Target, the bacterial chemotaxis protein CheW: MTNEKQFVVFQLGKETYGIDIAKVWEIITMQPITKVPHTASFIEGIINLRGRVIPVLDLRKRFDLPATEYTRSTRIVVVEIEGNTLGMIVDGVSEVLRISSDIVEAPPPAITDVDSEYLEGVAKLEDRLIILLNLDKVLNKQEKQALEQMQ

Starting minibinder: DNPEIKIRLQILIIKLEENEEESDYFYDMYQDIKDEYEEEDPEVDRLMDEFEDLYDEYMAEKEKENQ

Co-folded model of the target and the binder:
Amino acid sequence: MTNEKQFVVFQLGKETYGIDIAKVWEIITMQPITKVPHTASFIEGIINLRGRVIPVLDLRKRFDLPATEYTRSTRIVVVEIEGNTLGMIVDGVSEVLRISSDIVEAPPPAITDVDSEYLEGVAKLEDRLIILLNLDKVLNKQEKQALEQMQ
Amino acid sequence: DNPEIKIRLQILIIKLEENEEESDYFYDMYQDIKDEYEEEDPEVDRLMDEFEDLYDEYMAEKEKENQ
Repeated sequence: MTNEKQFVVFQLGKETYGIDIAKVWEIITMQPITKVPHTASFIEGIINLRGRVIPVLDLRKRFDLPATEYTRSTRIVVVEIEGNTLGMIVDGVSEVLRISSDIVEAPPPAITDVDSEYLEGVAKLEDRLIILLNLDKVLNKQEKQALEQMQ
Repeated sequence: DNPEIKIRLQILIIKLEENEEESDYFYDMYQDIKDEYEEEDPEVDRLMDEFEDLYDEYMAEKEKENQ
């Protein structure tokens, strides 16, 4: 029996984050995003992915991180949260890592600017710190309902 | 440079294994990766072979069930 899970590791601002690979469907390059009026500021709009309409959000805006311009490394990570498909804009994707639950610790406030309620924990691998997001907690119920209506 | 292609293939293999009923969706994603793959990389070739083997196994089982 193993206590390992696989995480897609990505950059967001100055920090390294991971999300459970089971939530990830694909990684795509930036595409034109169609704005949708009357949505939260972190909702960038929608894209058409092979005939599917998918809402796209900006995690930097969701977490109140400093805004930066998109680069050639910017990606949309397509994920599924409680049956809803959505895209997340991240600054770059670097790897897939196997992370043992034994090395996941509770997030101390000094390590991240992100509210601890959004996190599974923090993993320390050698000299690397990886902030593990709990995608089920990143959006509240009202926000999830709003994204459902955009599909 | 193929680190992103490796990641996308790793995800795709996992998703195919978990969601066999959506195999056409994953095959389309695989074709996109194949069209983007330009430089030879033995690990990418291995992952592509792994996906193709899994997909062929699924299609063979599906064909057998329909007969």

All structures and mutation effects here are inferred from computational predictions, not measured.

## Mutant 1

What do the binder mutations Ile11→Tyr in helix 1 and Met29→His in helix 2 do?

Result: Predicted affinity decreases sharply, and the mutant cannot be placed reliably on CheW. In the parent sequence, which is kept, Ile11 nestles among target Val8, Ile21, Val24 and Ile27, while Met29 rests on target Glu26. Tyrosine may be too bulky for that hydrophobic patch, though histidine could also contribute.

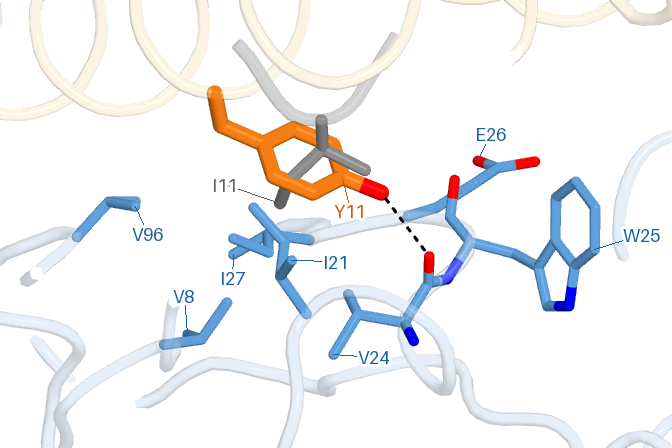
Ile11→Tyr, with the old side chain gray, the new one orange, and target residues including Val8, Ile21, Val24 and Ile27 blue. Throughout, dashed lines are the polar contacts of just the one model drawn; the description keeps to bonds found in a majority of the models.

## Mutant 2

How does Ile14→Tyr in helix 1 fare alongside Met29→Tyr?

Result: The pair is predicted to be beneficial and joins the parent sequence. Tyr14 keeps the contact with target Ile21 and extends to Ala22. Tyr29 still lies against target Glu26 and adds a hydrogen bond to the Ile27 backbone. Binder Arg8 and Tyr25 also gain packing against target Ile27 and Glu26, respectively. Either new tyrosine could account for the gain.

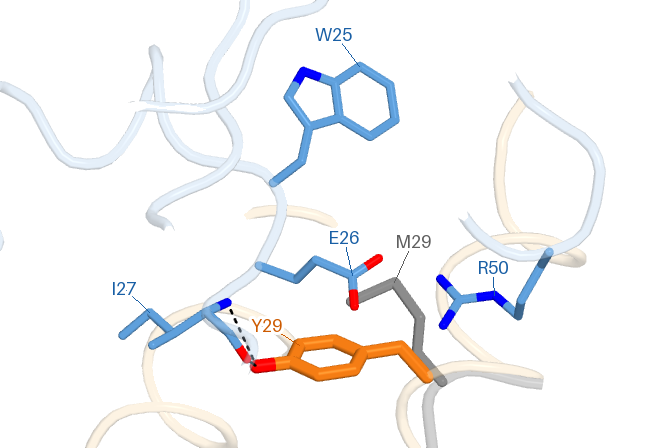
Met29→Tyr beside target Trp25, Glu26, Ile27 and Arg50.

## Mutant 3

What happens with Glu4→Asp and Tyr14→Glu, both in helix 1?

Result: Predicted affinity decreases. The shorter Asp4 preserves the salt bridge to target Arg75 but no longer packs against it. Glu14 stays on target Ile21, trading the Ala22 contact for a hydrogen bond to Gln6, and binder Arg8 loses touch with target Ile27. The lost packing may outweigh the new bond.

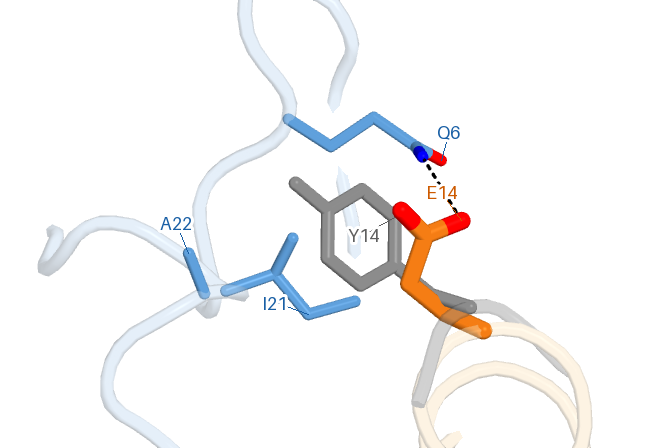
Tyr14→Glu with target Gln6, Ile21 and Ala22.

## Mutant 4

What is the effect of Lys15→Gln alone, in helix 1?

Result: Predicted affinity increases, and Gln15 is carried forward. Lys15 touches target Val24 and hydrogen bonds to the Ala22 backbone, whereas Gln15 bonds to the backbone of Ile21, Ala22 and Val24. An amide can both donate and accept hydrogen bonds, which probably suits this exposed main chain.

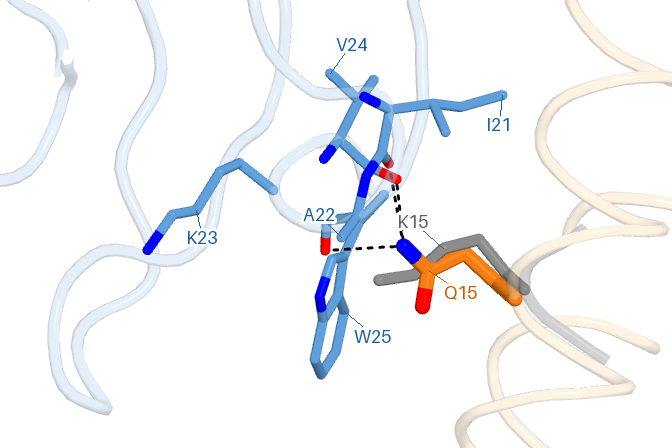
Lys15→Gln along target Ile21 through Trp25.

## Mutant 5

What follows from Arg8→Gln in helix 1 and Glu40→Pro in a loop?

Result: Together they are predicted to be beneficial, and both are kept. Arg8 only grazes target Ile27, but Gln8 hydrogen bonds to its backbone. Binder position 40 has no lasting target contact before or after. The new bond is a plausible cause, although an effect of proline on the loop cannot be excluded.

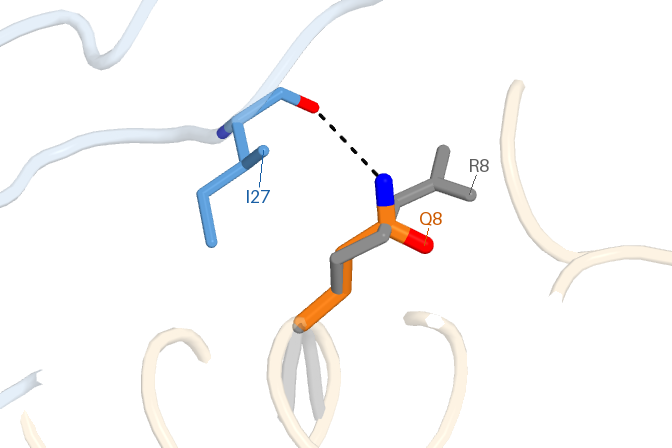
Arg8→Gln next to target Ile27.

## Mutant 6

How do Gln8→Ile, Gln10→Met and Tyr14→Phe in helix 1 combine with Asp28→Gln in helix 2?

Result: The set is predicted to be strongly deleterious, and the binder docks differently. Position 8 exchanges its backbone bond for contact with target Val96, position 10 moves from target Val96 to Glu26, and Phe14 lands on target Ile27, Ile28, Thr29 and Arg75. Position 28 loses its faint contact with target Arg50. The polar groups removed may help set the binder's orientation.

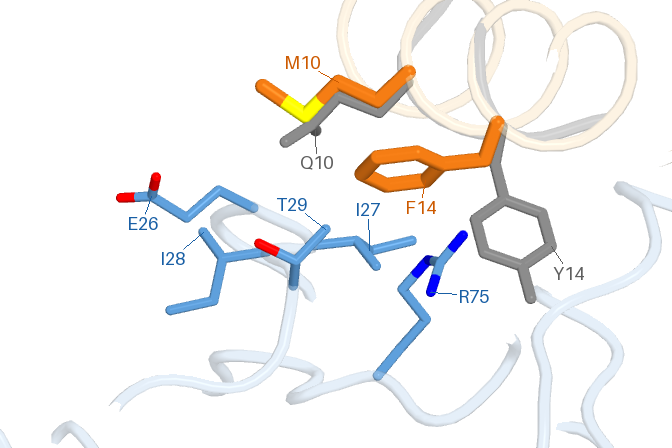
Tyr14→Phe and Gln10→Met near target Glu26, Ile27, Ile28, Thr29 and Arg75, with the old binder overlaid on the new pose.

## Mutant 7

What about Ile7→Tyr with Tyr14→Val, both in helix 1?

Result: This mutant has lower predicted affinity. Ile7 lies along the target strand at Val93, Ser94 and Glu95. Tyr7 leaves Val93, reaches Val96 and hydrogen bonds to the Ser94 backbone, while the smaller Val14 loses target Ala22. The new contacts, including binder Gln15 against target Val24, apparently do not compensate.

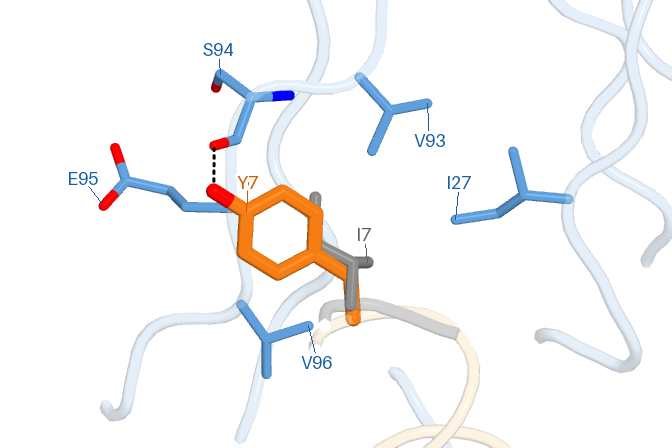
Ile7→Tyr with target Ile27 and Val93 through Val96.

## Mutant 8

How does the binder respond to Ile7→Val plus the loop mutation Glu22→Trp?

Result: A large decrease in predicted affinity follows. Val7 touches target Glu95 and Val96 but gives up Val93 and Ser94. Glu22 leans on target Trp25, whereas Trp22 finds no stable partner on CheW. Either loss of packing could be responsible.

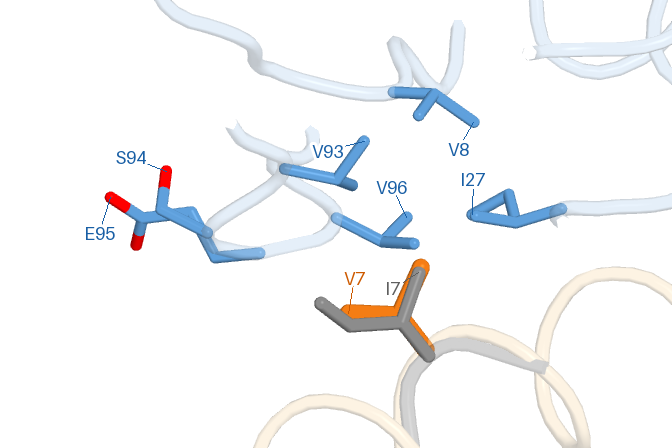
Ile7→Val with target Val8, Ile27 and Val93 through Val96.

## Mutant 9

What do Ile7→Leu and Tyr29→Asp do together?

Result: They are predicted to be highly deleterious. The binder shifts, taking Leu7 to target Ile21, Val24 and Ile27, and Asp29 disengages. Binder Gln8 and Gln15 lose their bonds to target Ile27 and Ile21, respectively, and Ile11 loses target Val24. Aspartate may be repelled by target Glu26, and leucine's different branching may fit the strand poorly.

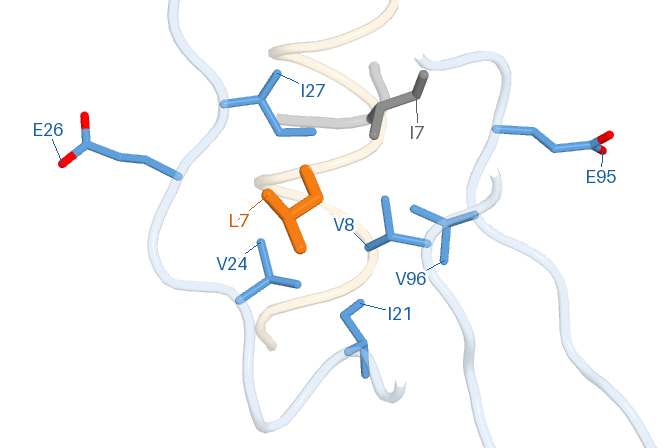
Ile7→Leu among target residues including Ile21, Val24, Ile27 and Glu95.

## Mutant 10

What comes of Ile7→Ala and Gln10→Leu, with Lys34→Met in helix 2 and Val44→Ile in helix 3?

Result: Predicted affinity falls steeply. Ala7 retains only target Glu95, while Leu10 meets target Val96 as glutamine does. Binder positions 34 and 44 stay out of the interface. Reduced packing at position 7 seems the likeliest cause, but it is not isolated.

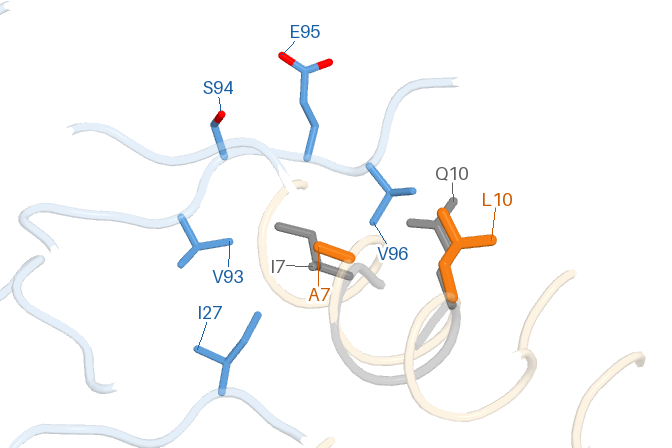
Ile7→Ala and Gln10→Leu with target Ile27 and Val93 through Val96.

## Mutant 11

How does Ile11→Phe fare with Tyr25→Met in helix 2?

Result: The combination is predicted to be very deleterious, and no dependable binding arrangement emerges. In the parent sequence, Tyr25 contacts target Trp25, Glu26 and Arg52 and hydrogen bonds to Glu26. Methionine lacks its ring and hydroxyl, and Phe11 may crowd the hydrophobic patch.

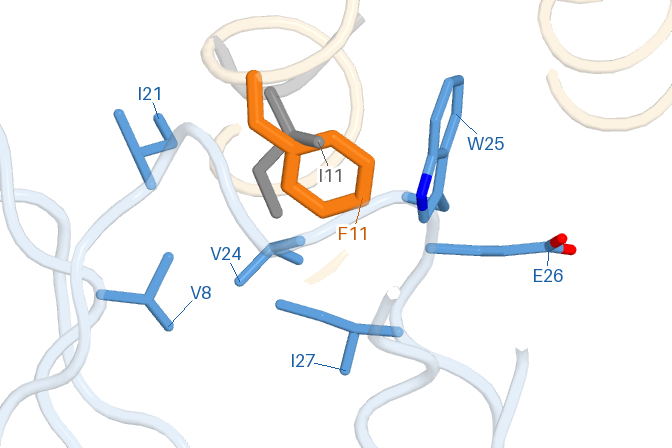
Ile11→Phe among target residues including Val8, Ile21, Val24 and Ile27.

## Mutant 12

What happens with Ile7→Leu, Ile11→Trp, Tyr14→Leu and Tyr25→Trp?

Result: Predicted affinity decreases greatly. The binder's placement is too uncertain for contacts to explain why. As in mutants 1 and 11, an aromatic residue occupies position 11, suggesting a size limit there, though each case includes other mutations.

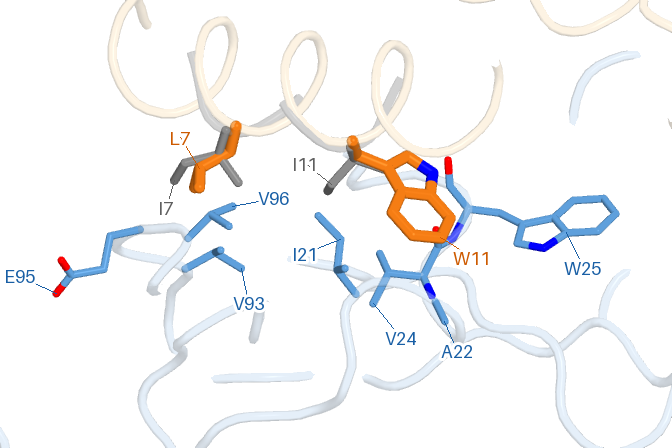
Ile11→Trp and Ile7→Leu, superimposed on the parent's pose, near target Ile21, Val24, Val93 and Val96.

## Mutant 13

What is the effect of Glu4→Ala with Tyr25→Arg?

Result: This pair is predicted to be strongly deleterious. Ala4 forfeits the salt bridge and packing with target Arg75. Arg25 still touches target Trp25, but loses Glu26 and brings positive charge close to target Arg52. Both mutations plausibly worsen the charge match.

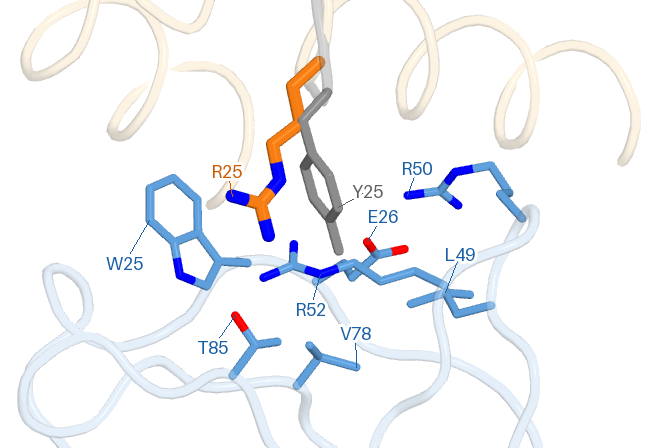
Tyr25→Arg with target residues including Trp25, Glu26, Arg50 and Arg52.

## Mutant 14

What do Pro3→Ala and Leu16→Phe in helix 1, Glu20→Pro in a loop and Asp24→Glu in helix 2 do?

Result: Predicted affinity increases, and all four enter the parent sequence. Pro3 brushes target Arg75, but none of the new residues consistently touches CheW. Elsewhere, binder Gln15 gains packing against target Val24, and Asp28 against target Arg50. The effect may be indirect; the contacts do not reveal which mutation matters.

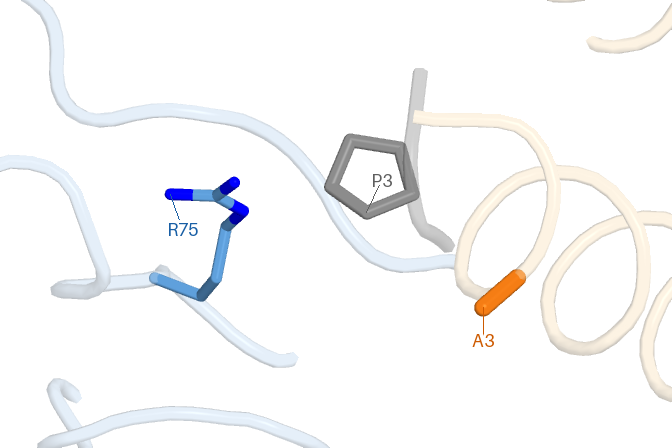
Pro3→Ala near target Arg75.

## Mutant 15

What does Ile11→Val do on its own?

Result: It is predicted to be neutral, and the parent sequence keeps Ile11. Valine holds on to target Ile21 and Val24 but not Val8, Trp25 or Ile27. A slightly smaller aliphatic side chain therefore seems sufficient here.

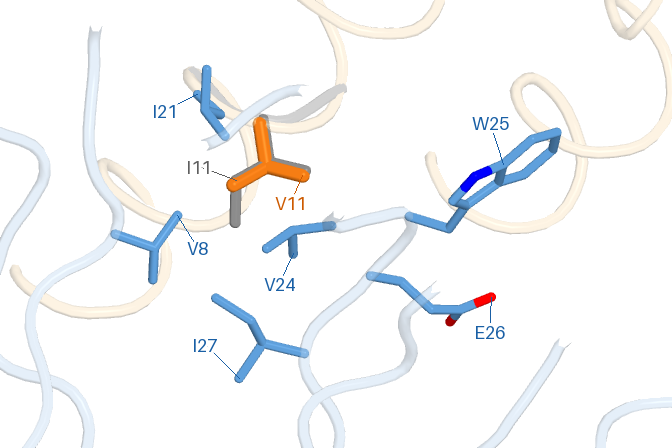
Ile11→Val with target Val8, Ile21 and Val24 through Ile27.

## Mutant 16

How do Tyr14→Lys and Tyr29→Arg fare?

Result: There is a large drop in predicted affinity. Lys14 maintains contact with target Ile21 and Ala22. Arg29 forms a salt bridge with target Glu26, but loses the Ile27 backbone bond and sits near target Arg50. Binder Tyr25 gains a hydrogen bond to Arg50 while losing packing against target Glu26 and Arg52, and binder Glu22 leaves target Trp25. Repulsion and disturbed packing may outweigh the salt bridge.

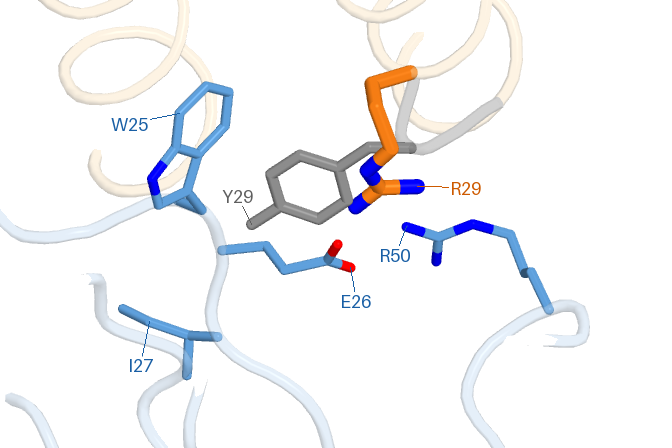
Tyr29→Arg beside target Trp25, Glu26, Ile27 and Arg50.

## What CheW wants from a binder

The best design is mutant 14, with a confidently modelled interface and far higher predicted affinity than the start: DNAEIKIQLQILIYQFEENPEESEYFYDYYQDIKDEYEEPDPEVDRLMDEFEDLYDEYMAEKEKENQ

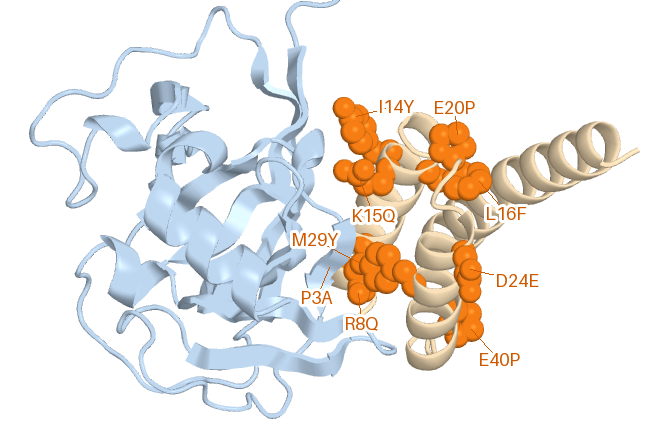
The final complex, with the target pale blue, the binder pale orange and side chains that differ from the start as orange spheres.

In binder helix 1, the predictions favor aliphatic anchors: Ile7 along target Val93 to Glu95, and isoleucine or valine at position 11 against target Ile21 and Val24. Around them, they favor Gln8 and Gln15 bonding to the target backbone, Tyr14 covering target Ile21 and Ala22, and Glu4 pairing with target Arg75.

In helix 2, they favor Tyr25 and Tyr29, which combine packing and hydrogen bonds around target Trp25 to Ile27, with acidic Asp28 and Asp32 facing target Arg50.

The predictions disfavor mutants with aromatic residues at position 11, replacements for Ile7, or charged residues at positions 14, 25 and 29. Only Gln15 and Val11 are tested singly, so the other preferences remain tentative.